The target is a DUF1033 domain-containing protein from Carnobacterium, possibly a single domain of it. The site is a mostly helical surface mixing hydrophobic, polar and charged side chains, bordered by strand and loop residues.

Target sequence: MFQVIELQGEYEPWWFFDDWKEQISQIKTFEIFDEALIDYQKKFELLYNEFPSYQTKKQYLAAFWDDEQNEYCPECEDDIQLFHSVMLLKEYNVIE

Starting binder, a nanobody: EVQLVESGGGLVQAGGSLRLSCVASGITLSNIRMAWYRQPPGNERDWVATILTGFPFYADSVKGRFTVSRDNAKNTLYLQMNSLEPEDTATYYCWDLDNQIWGQGTLVTVSS

Co-folded model of the target and the binder:
Amino acid sequence: MFQVIELQGEYEPWWFFDDWKEQISQIKTFEIFDEALIDYQKKFELLYNEFPSYQTKKQYLAAFWDDEQNEYCPECEDDIQLFHSVMLLKEYNVIE
Amino acid sequence: EVQLVESGGGLVQAGGSLRLSCVASGITLSNIRMAWYRQPPGNERDWVATILTGFPFYADSVKGRFTVSRDNAKNTLYLQMNSLEPEDTATYYCWDLDNQIWGQGTLVTVSS
């Protein structure tokens, strides 16, 4: 099973901190890799056209952001960067 | 009516180059999502490259060696293949993702 996962939060998706699932906004599950790949690529292009900055890791992990779209964090007493991310996983594992 | 016809395959020595073409008829390729796939002998089809409206994607095995491009005036999708390796031996297919139409394939054989 393959998962295409959309996330929004204060971390890029590839860190997988203990609370990473709290950033998930959508999961779509596919039996066929090529269908998952197409869905990932569509979501990637939407974010690519919306945000000026991005970074990728491995084959199928991507984070997008706008330096001017920060959120104030009262506990931090500072602004934090919001990331908009998409991943393609296999059995919830990174595809090497 | 709608057809995709691949061409440009052949026998090439390792380290060589080929350019594959996929000519569309009955449909205009501009702004249509297109992909290249390959099927090695005795194996399943593997994804090679995708070109969407503005961003190309490549499988890791071909990054830096293959380039996908499109010529709208000729209604043609290209795959430029450089630094070919024997593992690139396969039948190459173009695919229209939106209409789910496959071409007939063109054979690429890379000898060592």

Numbering runs sequentially along each chain and follows no antibody scheme. All structures and changes in binding here are computed, not measured.

At the start, the binder's CDR2 meets target Q41, F44, E45, Y48 and Q59. CDR1 rests against target K42, CDR3 against I38, and the framework against D34 and L37. Each trial mutates the best design so far.

## Trial 1: R33->N

R33->N in CDR1 leaves predicted affinity about the same. The arginine lies against target K42, pairing two positive charges, whereas asparagine only grazes K42 and E45. Relief from repulsion may be offset by lost packing. The starting design stays.

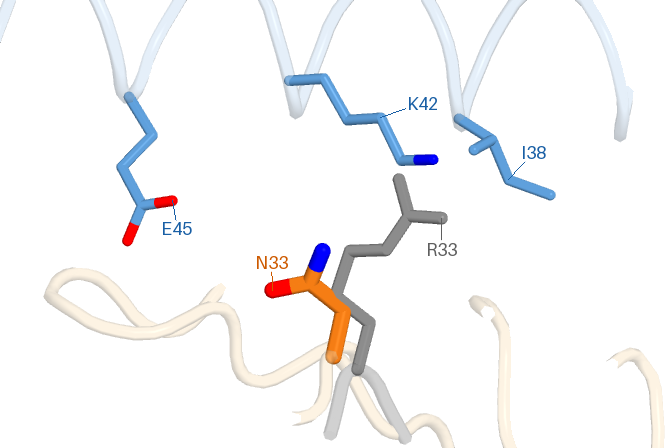
R33->N near target I38, K42 and E45, with the old side chain gray, the new one orange and target residues blue. Throughout, dashed lines are the polar contacts of just the one model drawn; the text counts only contacts that most of the models share.

## Trial 2: T50->I + F57->I

T50->I + F57->I in CDR2 is predicted to be severely damaging and is dropped. Binder T50 hydrogen-bonds to target Q41, and F57 contacts Q41 and F44; the variant cannot be placed reliably. Isoleucine offers neither a hydroxyl nor a ring, so either loss could matter.

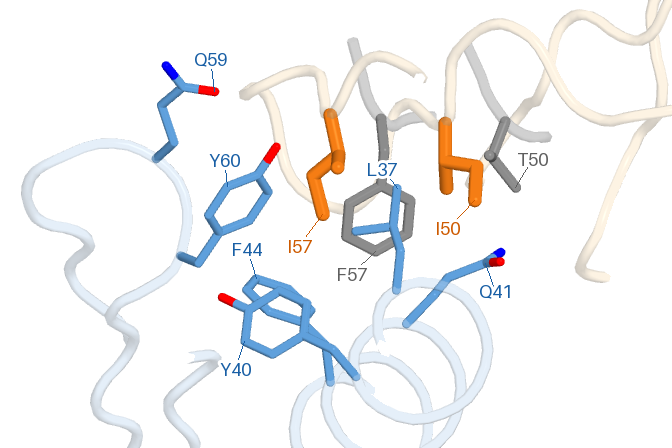
T50->I + F57->I among target L37, Y40, Q41 and F44.

## Trial 3: F55->L + F57->S

With F55->L + F57->S, predicted affinity decreases sharply, and the pair is discarded. These CDR2 rings together cover target Q41, F44 and Y48. No dependable complex emerges with the smaller replacements, perhaps because they bury too little hydrophobic surface.

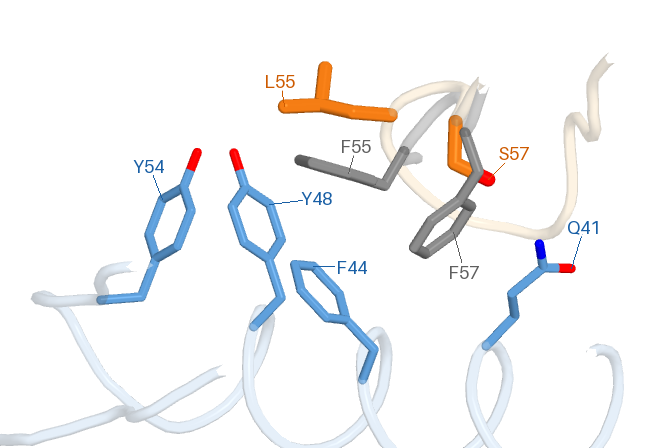
F55->L + F57->S overlaid on the earlier pose, beside target Q41, F44, Y48 and Y54.

## Trial 4: G54->E

G54->E in CDR2 is predicted to be tolerated, without gain, and is not kept. The glycine's backbone hydrogen bond to target E45 gives way to glancing contact with E45 and N49, suggesting that this bond is dispensable.

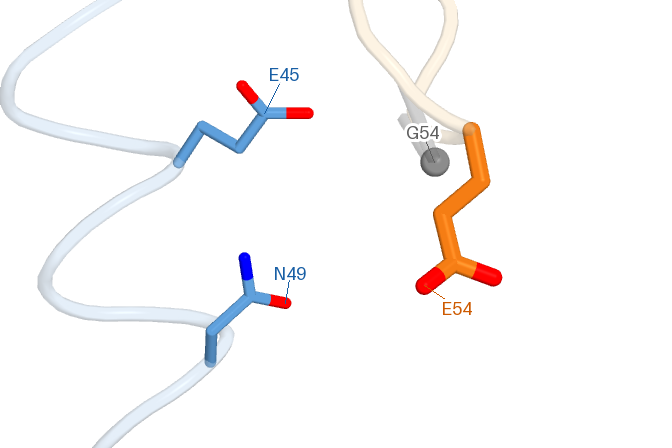
G54->E beside target E45 and N49.

## Trial 5: A59->R

A59->R, at the end of CDR2, is expected neither to help nor to hurt. Alanine brushes target Q59, while arginine finds no lasting partner. Binder Y37 and D60 also lose their packing against target D34 and Q59, respectively, apparently at little cost. The starting design remains.

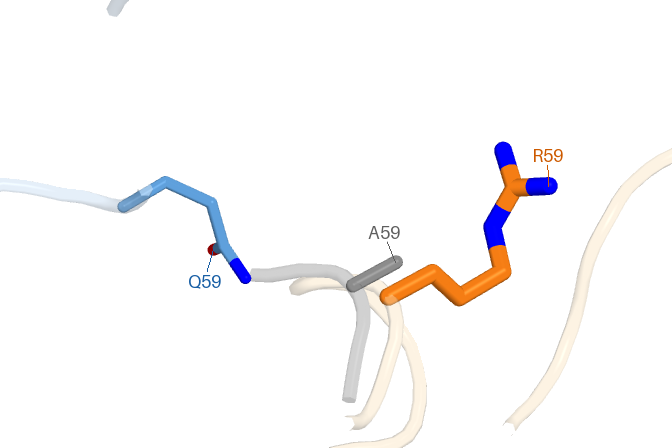
A59->R near target Q59.

## Trial 6: T53->I + F57->Y

T53->I + F57->Y is predicted to diminish binding and is set aside. Beforehand, binder T53 hydrogen-bonds to target E45 and F57 lies against Q41 and F44; afterward, the binder's placement is uncertain. One mutation removes a bonding hydroxyl and the other adds a hydroxyl to a packed ring, and their effects cannot be separated.

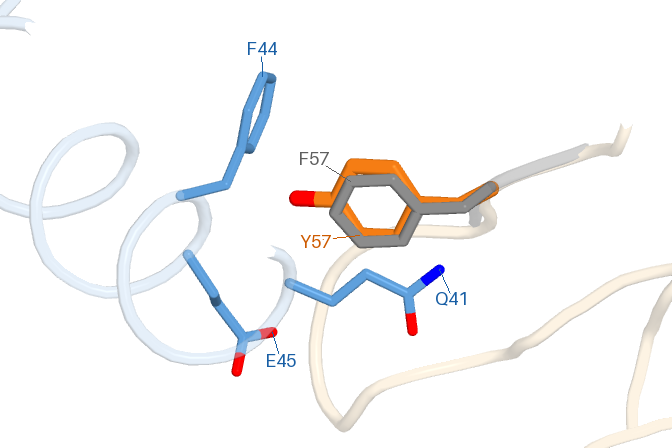
F57->Y overlaid on the earlier pose, with target Q41, F44 and E45.

## Trial 7: L52->V + G54->E

L52->V + G54->E in CDR2 is predicted to boost binding and gives the best design so far. Valine keeps leucine's contacts with target Q41 and E45, while E54 loses the backbone bond to E45 and skims Y48. Binder R33 gains a salt bridge to target E45 and a hydrogen bond to the I38 backbone. Binder T53 trades its hydrogen bonds to E45 for packing against Y48, and binder Y37 leaves target D34.

Because G54->E alone is neutral, the shorter valine may be what lets the interface resettle, although the two could cooperate.

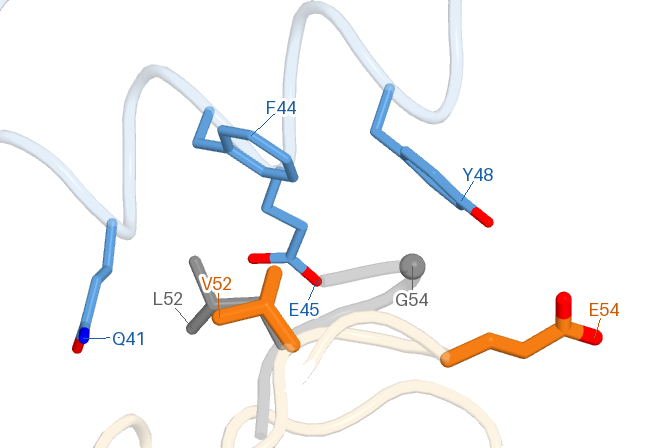
L52->V + G54->E near target Q41, F44, E45 and Y48, with the old binder overlaid on the new pose.

## Trial 8: N31->L + F57->L

The N31->L + F57->L variant is expected to be a much weaker binder and is dropped. N31 in CDR1 hardly reaches target E45, whereas F57 now nestles among target Y40, Q41, F44 and Y60. The variant has no trustworthy placement. Losing the ring is the likelier cause, though it is not isolated here.

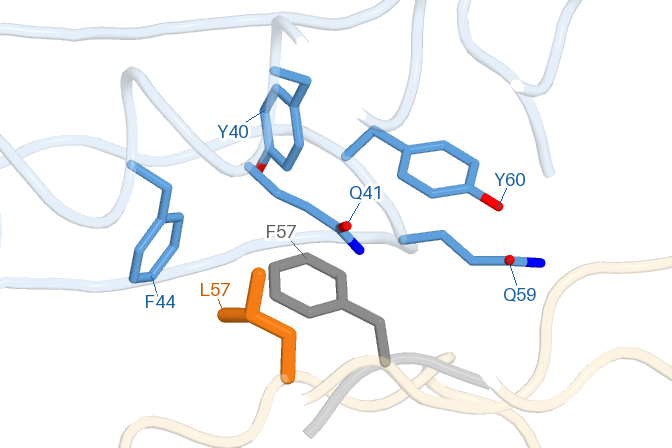
F57->L among target Y40, Q41, F44 and Y60.

## Trial 9: F57->A

F57->A alone is expected to hurt greatly, so phenylalanine stays. With a methyl group replacing the ring that meets target Y40, Q41, F44 and Y60, no convincing complex forms in the prediction. This largely aromatic patch probably anchors the binder.

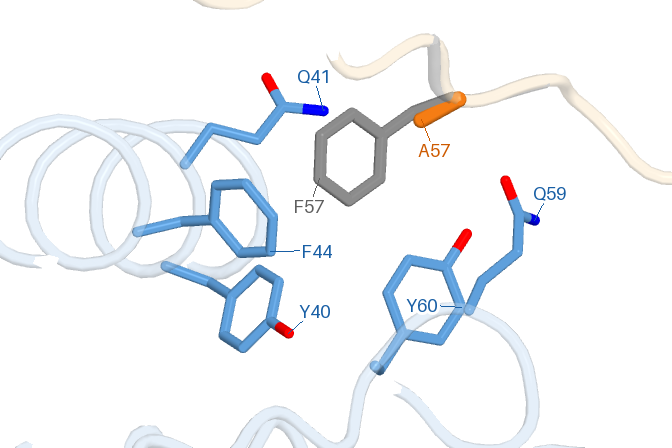
F57->A overlaid on the earlier pose, with target Y40, Q41, F44 and Y60.

## Trial 10: F55->V

With F55->V, predicted affinity increases, and the mutation is carried forward. Phenylalanine at this stage contacts target F44, Y54 and T56, while valine sits against F44 and Y48. A compact, branched hydrophobe may fit these two helix rings more comfortably.

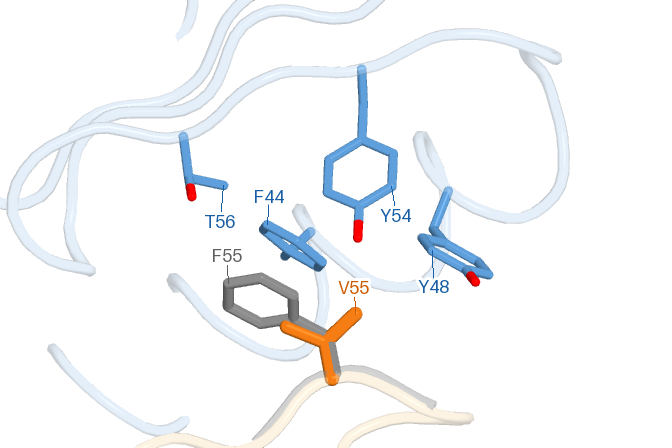
F55->V beside target F44, Y48, Y54 and T56.

## Trial 11: R33->L + V52->F

R33->L + V52->F is predicted to diminish binding greatly and is rejected. Binder R33 bonds to the target I38 backbone and leans on Q41 and K42, while V52 meets Q41 and E45. The variant's contacts cannot be assigned with confidence. A ring at 52 may crowd the helix, but the leucine could also contribute.

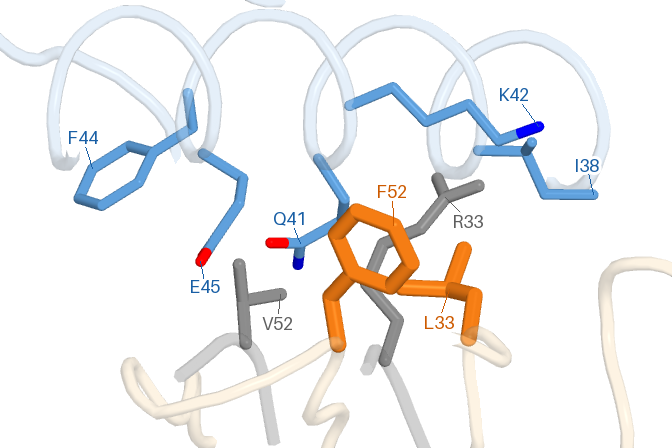
R33->L + V52->F facing target I38, Q41, K42 and E45.

## Trial 12: R33->I

R33->I is predicted to be advantageous and joins the best design so far. Isoleucine gives up the hydrogen bond to target I38 but fits against K42 and E45, and binder L97 now reaches K42 too. Since asparagine also removes the charge, yet brings no gain in the starting design, the benefit probably requires nonpolar packing along these target side chains.

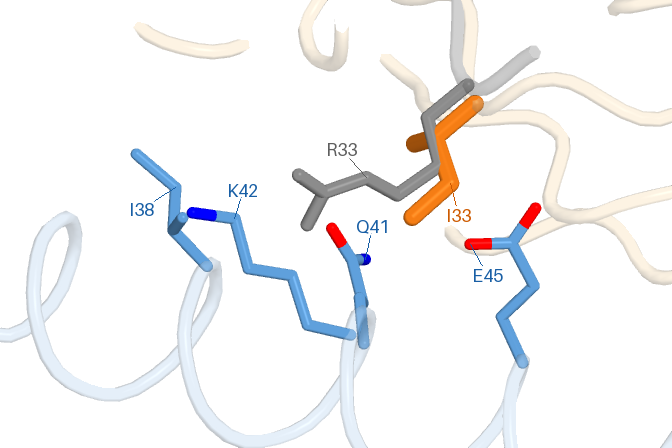
R33->I beside target I38, Q41, K42 and E45.

## Trial 13: L29->I + T53->R

L29->I + T53->R is expected to make a stronger binder, and both mutations are kept. Position 29 in CDR1 has no stable target contact before or after. T53 rests only on target Y48, whereas arginine lies along E45 and Y48, forms a salt bridge with E45 and hydrogen-bonds to N49. Its reach and charge plausibly explain the gain, though an indirect effect of I29 remains possible.

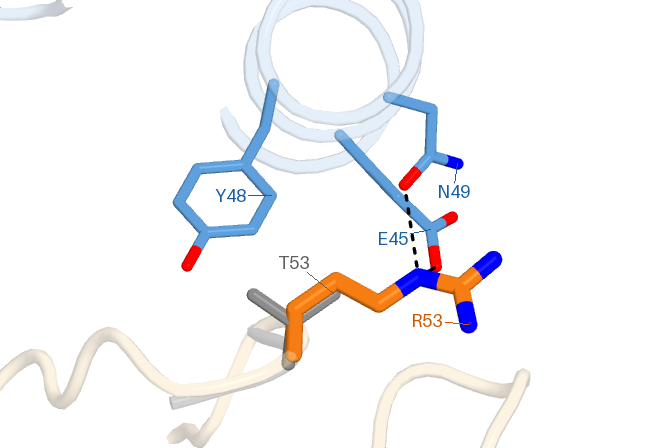
T53->R with target E45, Y48 and N49.

## Trial 14: I33->L + R53->Q

After I33->L + R53->Q, predicted affinity decreases, so neither is retained. Leucine keeps isoleucine's contacts with target K42 and E45 but misses Q41. Glutamine still meets target Y48 and hydrogen-bonds to E45, but lacks the salt bridge and the bond to N49. Either the altered shape or the lost charge could be responsible.

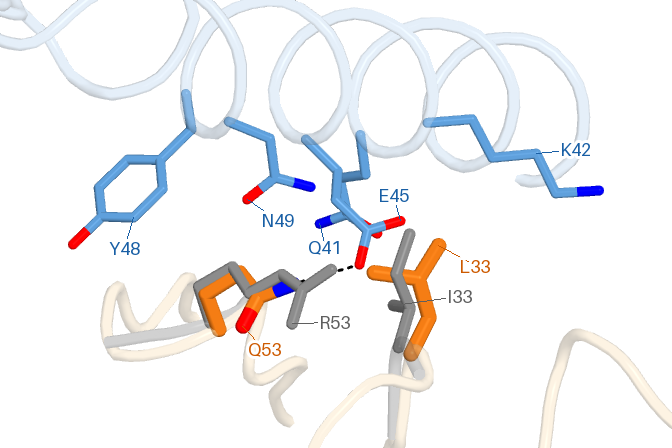
I33->L + R53->Q along target Q41, K42, E45, Y48 and N49.

## Trial 15: I33->Y + L97->M

I33->Y + L97->M is expected to hurt badly and is discarded. Binder I33 covers target Q41, K42 and E45, and L97 in CDR3 covers I38 and K42. The variant finds no reliable orientation. Crowding around K42 is conceivable, but there are no new contacts to confirm it.

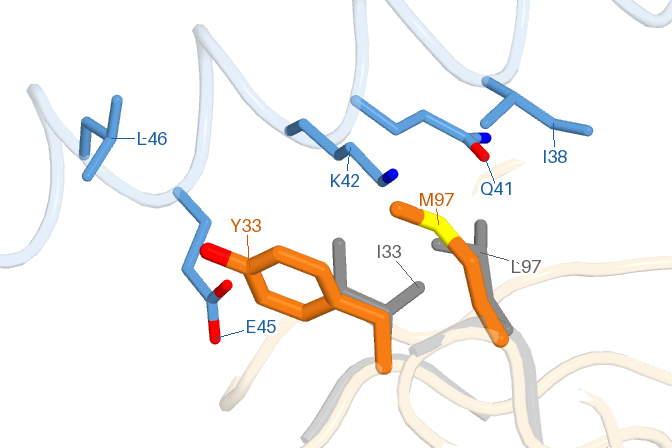
I33->Y + L97->M overlaid on the earlier pose, near target I38, Q41, K42 and E45.

## Trial 16: L97->W

L97->W is predicted to be damaging, and leucine stays. Both side chains touch target I38 and K42. Elsewhere, binder F57 gains contact with target Q41, and binder D98 is no longer close to the like-charged E45. These contacts do not explain the decline.

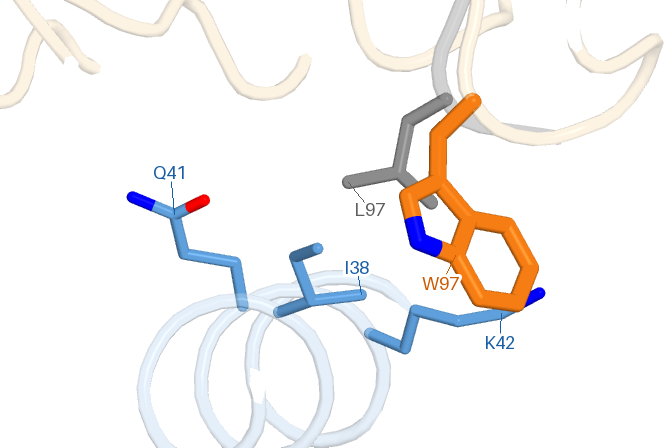
L97->W beside target I38, Q41 and K42.

## Trial 17: E54->D

E54->D makes essentially no difference to predicted affinity, so glutamate remains. Either acid only brushes target Y48, consistent with a position at the edge of the interface.

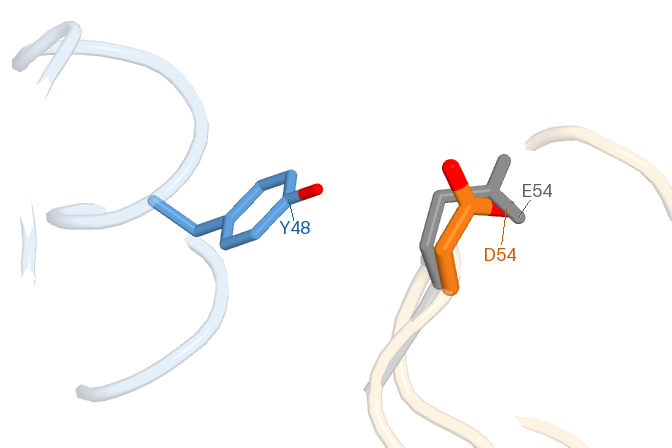
E54->D near target Y48.

## Trial 18: F57->D + Y58->N

F57->D + Y58->N is expected to yield a far weaker binder and is dropped. Beforehand, F57 contacts target Y40, F44 and Q59, and Y58 makes a backbone hydrogen bond to Q59. The variant binds differently in the model: D57 meets target I27 and K28 and hydrogen-bonds to T29, while N58 has no persistent partner. New hydrogen bonds mean little on their own when the whole binder has moved.

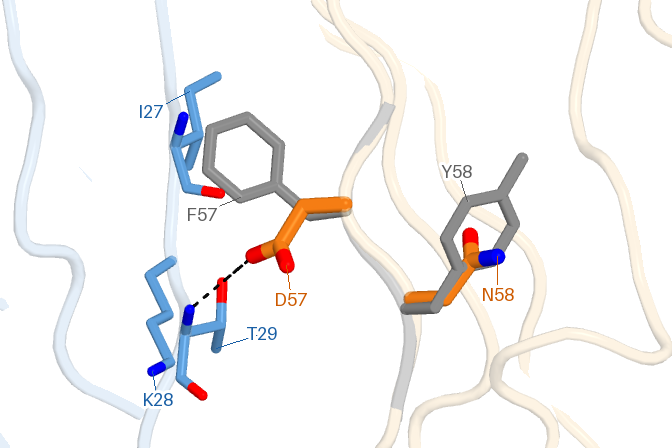
F57->D + Y58->N near target I27, K28 and T29, with the old binder overlaid on the new pose.

## Trial 19: F57->K

With F57->K, predicted affinity decreases steeply, and the mutation is rejected. The ring's contacts with target Y40, F44 and Q59 give way to an ill-defined complex. A flexible, charged chain seems a poor substitute on this aromatic surface.

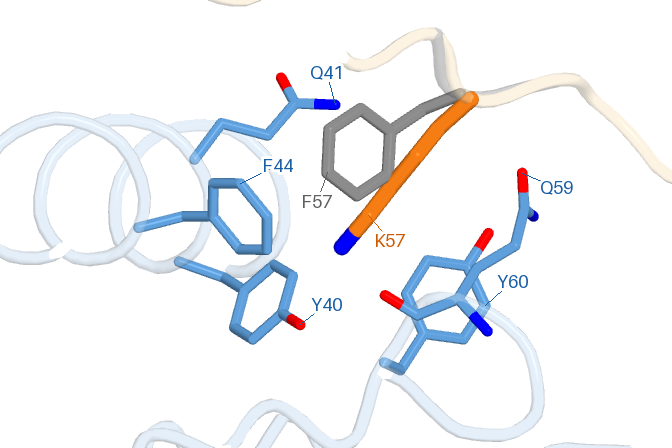
F57->K overlaid on the earlier pose, with target Y40, Q41, F44, Q59 and Y60.

## What this target wants

The overall best design comes from trial 13 and is expected to be a much stronger binder than the start. It carries L29->I + R33->I + L52->V + T53->R + G54->E + F55->V.

Final sequence: EVQLVESGGGLVQAGGSLRLSCVASGITISNIIMAWYRQPPGNERDWVATIVREVPFYADSVKGRFTVSRDNAKNTLYLQMNSLEPEDTATYYCWDLDNQIWGQGTLVTVSS

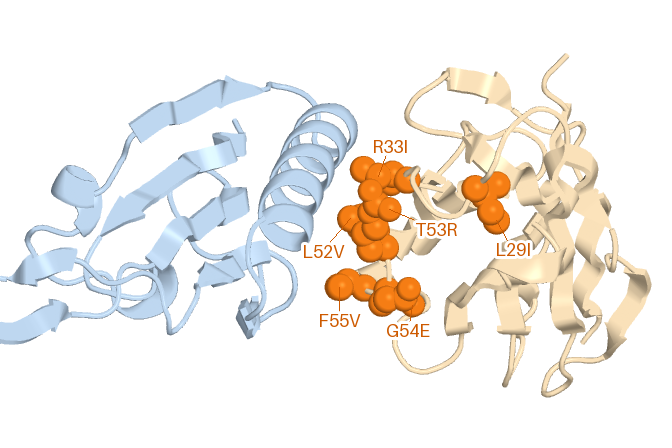
The final complex, with the target pale blue, the binder pale orange and the mutated side chains as orange spheres.

Above all, the predictions favor phenylalanine at binder position 57, against target Y40, F44 and Q59. Every variant replacing it fares worse, although only alanine and lysine are tested alone.

Along the helix, they favor modest, branched hydrophobes on the binder: I33 against target Q41, K42 and E45, V52 against Q41 and E45, V55 against F44, Y48 and Y54, and L97 against I38 and K42. At binder position 53 they favor a long, positive side chain that reaches target E45 and N49. The support for V52 and R53 comes from paired mutations.

The modelled interface also includes binder W47 on target F33 and L37, W95 on I38, and hydrogen bonds from T50 to Q41 and from the Y58 backbone to Q59, none of them probed individually. Binder positions 54 and 59 tolerate the substitutions tried.

The predictions argue against small or charged residues at 57 and tryptophan at 97. Less certainly, they also disfavor aromatic rings at 33 and 52, where compact nonpolar side chains appear to suit the target helix better.